The target is the epsilon subunit of a Na(+)-translocating ATPase from Clostridia, or possibly one domain of it: MKKYHLRITTPAGNIFDGDAVRLSVRGVMGDLAIMAGHIPFVTALEDGEIKIYLSDIEIKKITCSGGVLTVSKDMVQVLASTASYSQDV

The starting binder is a nanobody, numbered sequentially rather than by an antibody scheme: QLQLVESGGGLVQAGGSLRLSCTASGRAILMGWFRQGPGKEREFVALILRIGDSTYYADSVKGRFTISRDNAKNTLYLQMNSLKSEDTAVYYCAADTAVTIEPEDYDYWGKGTRVTVSS

In silico complex, binder last:
Amino acid sequence: MKKYHLRITTPAGNIFDGDAVRLSVRGVMGDLAIMAGHIPFVTALEDGEIKIYLSDIEIKKITCSGGVLTVSKDMVQVLASTASYSQDV
Amino acid sequence: QLQLVESGGGLVQAGGSLRLSCTASGRAILMGWFRQGPGKEREFVALILRIGDSTYYADSVKGRFTISRDNAKNTLYLQMNSLKSEDTAVYYCAADTAVTIEPEDYDYWGKGTRVTVSS
Repeated sequence: MKKYHLRITTPAGNIFDGDAVRLSVRGVMGDLAIMAGHIPFVTALEDGEIKIYLSDIEIKKITCSGGVLTVSKDMVQVLASTASYSQDV
Repeated sequence: QLQLVESGGGLVQAGGSLRLSCTASGRAILMGWFRQGPGKEREFVALILRIGDSTYYADSVKGRFTISRDNAKNTLYLQMNSLKSEDTAVYYCAADTAVTIEPEDYDYWGKGTRVTVSS
């Protein structure tokens, strides 16, 4: 699977900065997945869990609030007011 | 299962126009058109996001093709103007939640509609 650069940033710093094969998020119009070969766009995210796929089987889960997804040709970025890995219950 | 049915293909002279339609059996976040020419791999043509009515086109069709969507009818359109022989292909409607131009990342496909552009 092709990889792309993904960054997830809060005011406290980057919670993720690396390569991903897939990013699954909840957009305001429904769930969506960002894959390699993506097109530029921007959308607000619903509060909730996002999934970062490092491979078909390696998945990181992050709970975000106040998020905006920005997709460019070179990078995918999530800017969130709060974000934490879901294992930090 | 989301089902997609294309229509509107046919034979047209170079410089002519065609309008393709794709009717979906349900609602999809992302819909787009791909094509496969003779002896070529399937390639991206255009897609439309529900978010902000954003559209995106392959460079080879930009300015000639227009993608649009009728949400009430769950129908996707591709208006093809100024057709060239290079546009000859089977055109496929595709849908998924994947935001990508890579065909391998789409789970739902129509059976395709043939467009032949003669000189």

The site is a largely hydrophobic run of strands and loops from target Met29 to Thr43, with Lys2 nearby. The nanobody's third binding loop, CDR3, forms backbone hydrogen bonds from Thr97 and Val99 to target Ala33, and from Ile101 to target Gly37. In and around CDR2, binder Leu47, Leu49, Ile51 and Tyr56 cover target Met29, Ile39, Pro40, Phe41 and Thr43. In CDR1, Ile29 rests on target Met29 and Gly30.

All structures and changes in binding here are computed, not measured.

With T100Y and D105Y in CDR3, is binding to the target tightened or loosened?

Prediction: Loosened, by the look of it. In the starting design both residues lie against target Met35, and Thr100 also hydrogen-bonds to the backbone of target Ala36. The candidate cannot be placed reliably on the target. A bulky ring may be a poor substitute for that small hydrogen-bonding threonine, but the two mutations are not tested separately. The starting design remains the current lead.

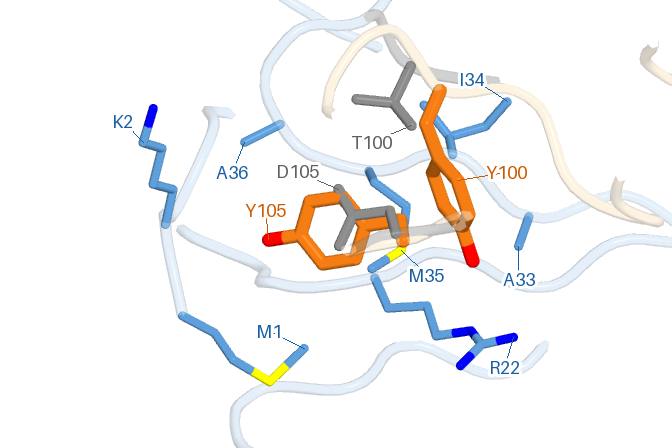
T100Y and D105Y are laid onto the earlier pose near target Met35 and Ala36, with old side chains gray, new ones orange and target residues blue. These views use one predicted model apiece and draw its polar contacts as dashes; some don't hold up in repeat predictions, and the text doesn't count them.

Does Y56W, just past CDR2, weaken or strengthen this binder's grip on the target?

Prediction: It weakens it, and the mutation is dropped. Tyr56 sits against target Ile39 and Pro40, whereas the tryptophan candidate has no dependable modelled position. The larger ring may not fit against this target loop.

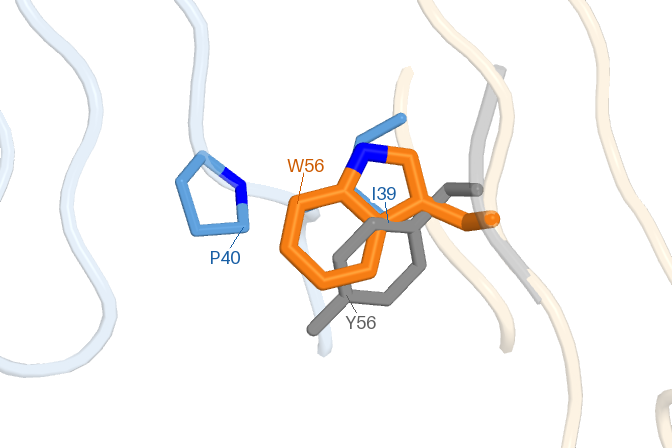
Y56W is shown beside target Ile39 and Pro40.

Are D96G, E102Y and D105Y, all in CDR3, harmful or helpful to the complex?

Prediction: Helpful, and all three enter the current lead. Glu102 gives up a salt bridge to target Lys2, and its replacement lies against Lys2, Ala36 and Gly37. Tyr105 keeps the contact with target Met35, while position 96 has no steady contact before or after. Aromatic rings may suit this mostly nonpolar patch better than carboxylates, although no single mutation can take the credit.

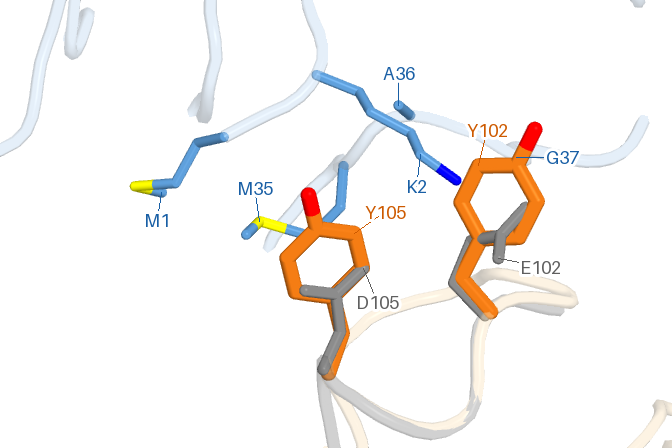
E102Y and D105Y appear with target Lys2, Met35, Ala36 and Gly37.

Would A28T in CDR1 and T97D in CDR3 make this binder worse at binding the target or better?

Prediction: Better, so both are carried forward. Asp97 keeps threonine's backbone hydrogen bond to target Ala33, and neither residue at position 28 makes lasting contact. Binder Ile29 even loses touch with target Gly30. The contacts do not explain the gain.

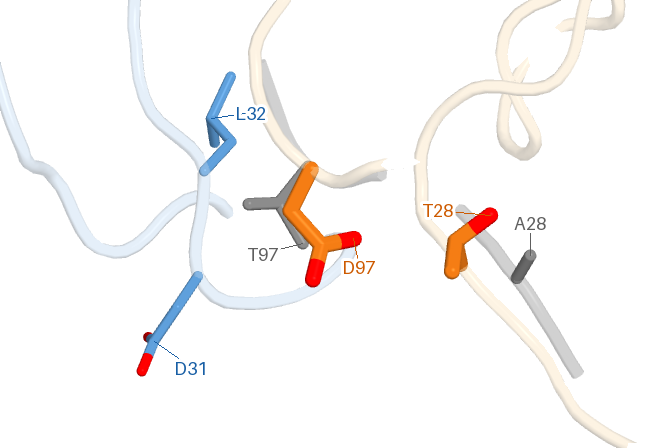
T97D and A28T are shown with target Asp31 and Leu32.

Is the candidate with D97W and V99A an improvement over the current lead?

Prediction: No, it is a large step backward and is discarded. Both original residues bond to the backbone of target Ala33, and Val99 nestles among target Ile34, Ile39 and Phe41. Trp97 only grazes target Arg22, Leu32 and Ala33, while Ala99 shifts to His38 and Ile39, bonding to the latter's backbone. Binder Ile29 also leaves target Met29. Together the mutations seem to pull CDR3 out of its pairing with the target strand.

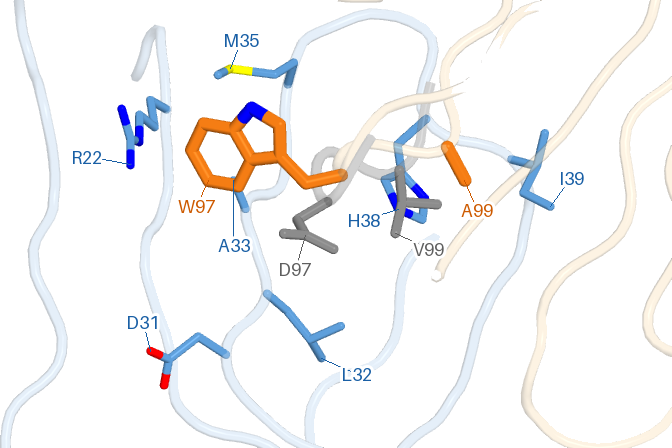
D97W and V99A appear near target Arg22, Leu32, Ala33, His38 and Ile39.

How would binding shift if the binder took on L47F, at the edge of CDR2?

Prediction: It would likely weaken sharply, so Leu47 stays. Both leucine and phenylalanine touch target Ile39, so the contacts alone do not account for the loss. Shape may matter here, with a rigid ring fitting less well than a branched chain.

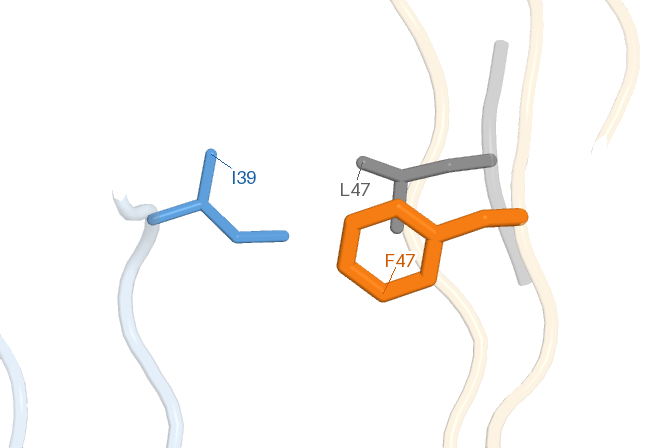
L47F is shown next to target Ile39.

With L47M and the CDR3 mutation E104W, is binding tightened or loosened?

Prediction: Loosened, it seems, and neither is kept. Met47 still meets target Ile39. Glu104 brushes target Lys2, whereas Trp104 finds no steady partner, and binder Ile29 regains target Gly30. The cost could come from losing leucine's shape, from removing a negative charge near the lysine, or from both.

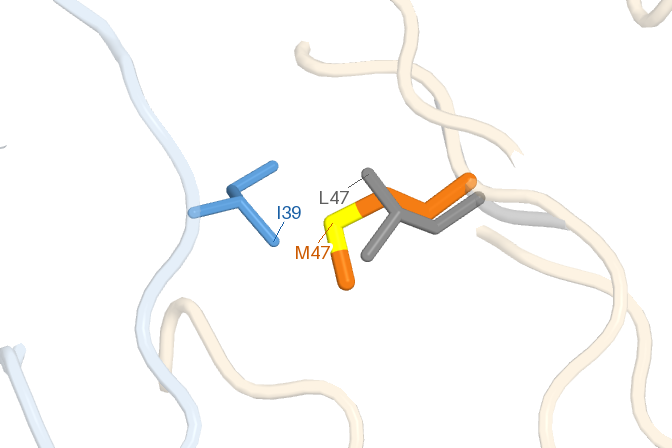
L47M is shown next to target Ile39.

Does Y105R weaken or strengthen the binder's grip?

Prediction: It weakens it greatly, and Tyr105 is retained. In the current lead this tyrosine lies on target Met35 and Ala36 and hydrogen-bonds to the backbone of Lys2. With arginine, no convincing bound arrangement emerges. The swap probably sacrifices the ring's packing, and it may bring a positive charge unfavorably close to the target lysine.

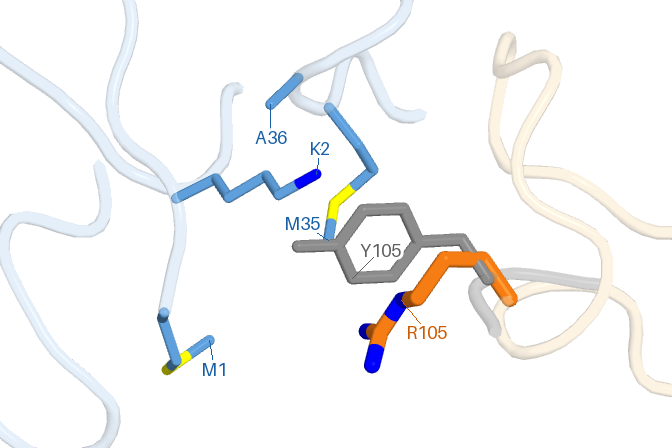
Y105R appears with target Met1, Lys2, Met35 and Ala36.

Is Y102L harmful or helpful to the complex?

Prediction: Neither; it is roughly neutral, and the current lead keeps Tyr102. Leucine preserves the contacts with target Ala36 and Gly37 but loses the one with Lys2. This suggests that covering those small loop residues is enough, and that an aliphatic side chain can do it about as well as a ring.

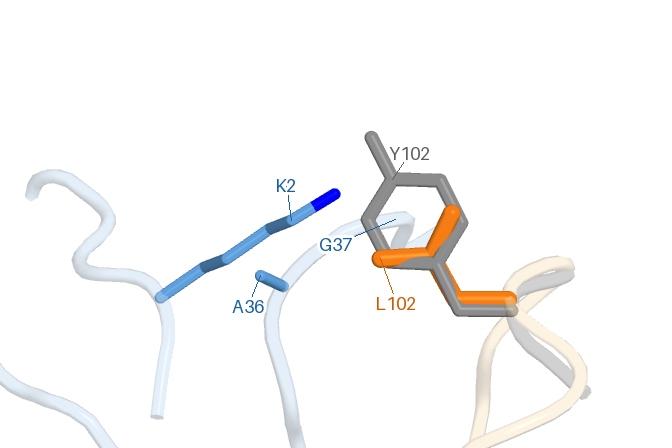
Y102L is shown with target Lys2, Ala36 and Gly37.

Hypothetically, would D97N and V99G make this a worse binder or a better one?

Prediction: Much worse, and the pair is set aside. Asn97 holds the backbone bond to target Ala33 and adds contact with Leu32. Gly99, however, loses valine's bond to Ala33 and its packing against target Ile34, Ile39 and Phe41, bonding instead to His38 and Ile39. Binder Ala98 settles onto target Ala33, and Ile29 leaves target Met29. The resemblance to the Ala99 candidate suggests that valine anchors the loop, though position 97 changes in both cases.

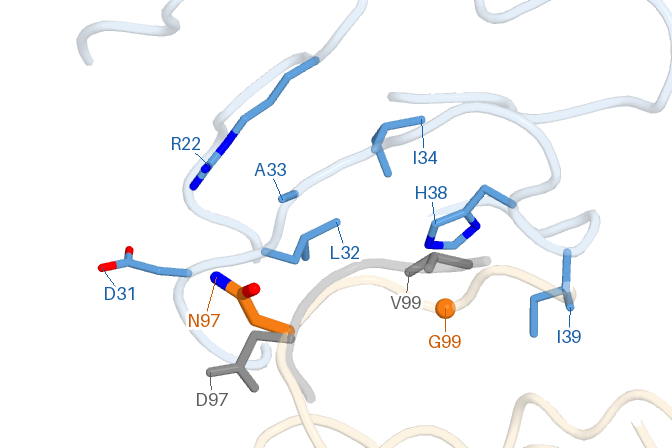
D97N and V99G appear near target Leu32, Ala33, Ile34, His38 and Ile39.

Is the candidate with L47P, L49V and I51L, in and around CDR2, an improvement over the current lead?

Prediction: No, it is a step backward and is not adopted. Position 47 still touches target Ile39 and position 51 target Met29, while Val49 keeps target Phe41 and adds Met29. These contacts offer no clear cause. Proline might disturb the binder's strand, since it lacks a backbone hydrogen-bond donor, but its effect is not isolated.

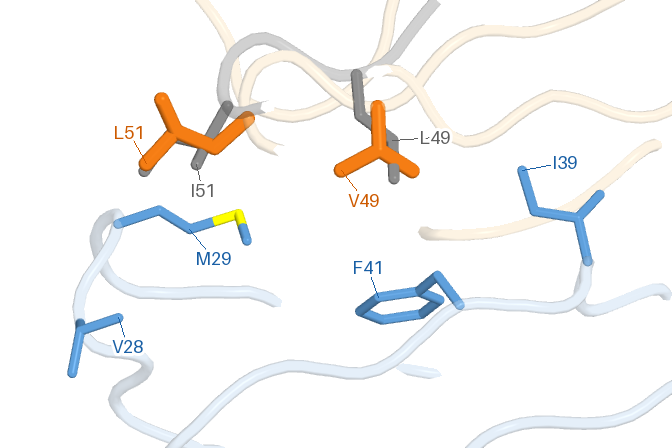
I51L and L49V are shown with target Val28, Met29, Ile39 and Phe41.

How would binding shift if the binder took on A98V in CDR3?

Prediction: It would probably not shift, and the current lead is unchanged. Ala98 only skims target Ala33 and Met35. Valine makes fuller contact with both, and binder Ile29 picks up target Gly30, yet the added packing brings no clear computed benefit in this candidate.

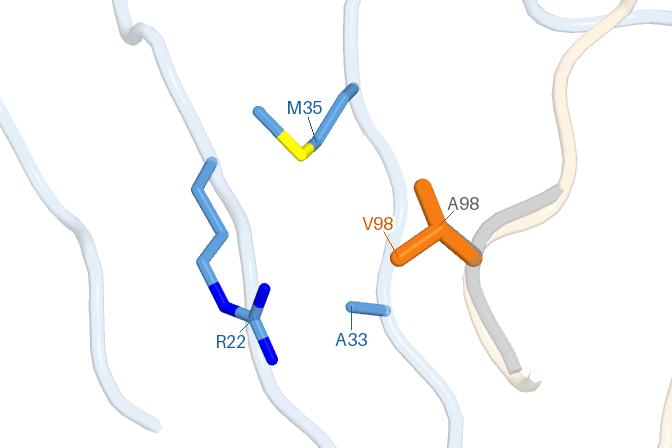
A98V appears beside target Arg22, Ala33 and Met35.

With L30T in CDR1, is binding tightened or loosened?

Prediction: Tightened, by the look of it, and Thr30 joins the current lead. Neither leucine nor threonine makes steady contact with the target, but neighboring Ile29 now reaches target Gly30 and Leu32. The effect is plausibly indirect, with the smaller, more polar residue letting CDR1 present Ile29 more favorably.

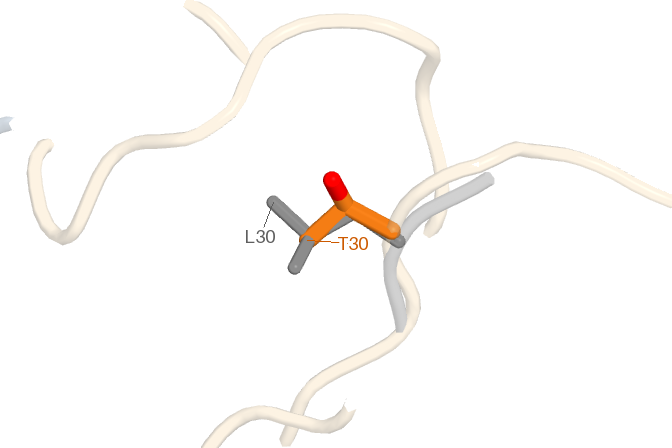
L30T is shown with no target residue close enough to be drawn.

Do I29H, Y56W and Y105I together weaken or strengthen the binder's grip?

Prediction: They weaken it severely, and none is kept. In the current lead, Ile29 covers target Met29, Gly30 and Leu32. Tyr56 touches target Ile39 and hydrogen-bonds to Lys73, while Tyr105 touches target Met35 and bonds to the backbone of Lys2. The candidate yields no trustworthy placement. Putting polar histidine on a nonpolar patch and removing both tyrosine hydroxyls could each contribute, and Y56W is already unfavorable alone.

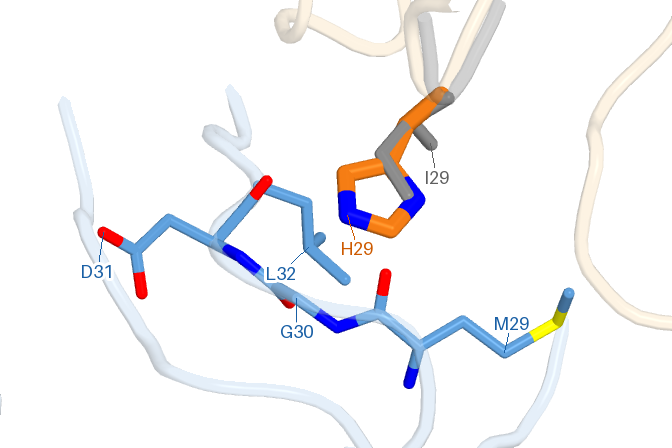
I29H appears with target Met29, Gly30, Asp31 and Leu32.

Are D97N and A98G harmful or helpful to the complex?

Prediction: Very harmful, so the current lead stands. The backbone bond from position 97 to target Ala33 survives, and Gly98 skims target Ala33 and Met35 as alanine does. Binder Thr100 gains contact with target Met35, while Ile29 loses target Gly30. Such small differences do not explain so large a loss. Glycine may make the loop too flexible, or the aspartate's charge may matter.

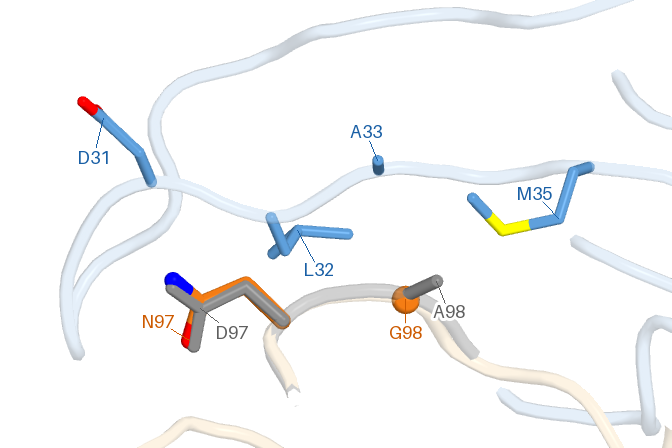
D97N and A98G are shown with target Asp31, Leu32, Ala33 and Met35.

Would A98V, now alongside Thr30, make this binder worse at binding the target or better?

Prediction: Better, and it is kept. Valine turns alanine's glancing contact with target Met35 into real packing. Binder Val99 gains a backbone hydrogen bond to Met35 and gives up target Ile39, which binder Leu49 now touches. The earlier, neutral A98V candidate differs only at position 30, so the value of this mutation appears to depend on the rest of the binder.

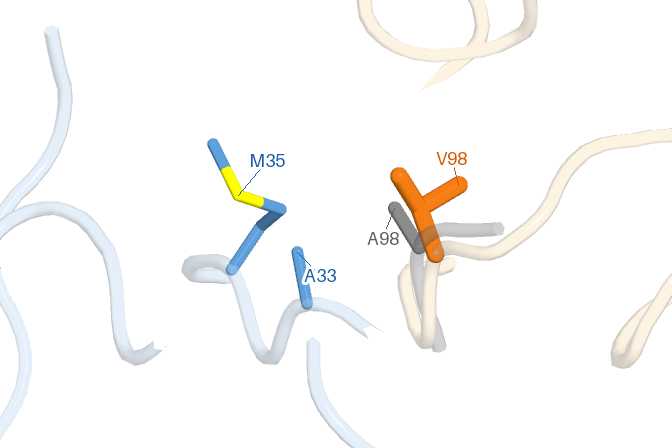
A98V appears beside target Ala33 and Met35.

The best design overall carries A28T, L30T, D96G, T97D, A98V, E102Y and D105Y. It has a confidently modelled interface and is predicted to bind far better than the start. Its sequence is: QLQLVESGGGLVQAGGSLRLSCTASGRTITMGWFRQGPGKEREFVALILRIGDSTYYADSVKGRFTISRDNAKNTLYLQMNSLKSEDTAVYYCAAGDVVTIYPEYYDYWGKGTRVTVSS

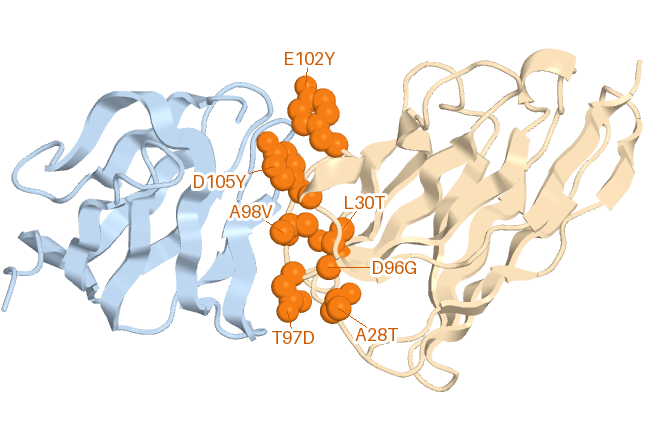
The whole final complex has the target in pale blue, the binder in pale orange and the side chains that differ from the start as orange spheres.

What does this target want from a binder?

The predictions favor a CDR3 whose backbone pairs with target Ala33, Met35 and Gly37 through binder positions 97, 99 and 101. The preferred loop has aspartate at 97, valine at 99 against target Ile34 and Phe41, and Val98, Thr100 and Tyr105 around target Met35. Tyrosine or leucine serves at 102, and Glu104 forms a salt bridge to target Lys2 in the final model.

Elsewhere, they favor branched aliphatic side chains at binder 29, 47, 49 and 51 over target Met29, Leu32, Ile39 and Phe41, with tyrosine at 56 and threonine at the noncontacting position 30.

They argue most directly against larger rings at 47 and 56 and arginine at 105, each tested alone. On the less certain evidence of combined mutations, they also discourage shrinking Val99, or placing tryptophan or asparagine at 97, glycine at 98, tyrosine at 100, histidine at 29, or proline or methionine at 47.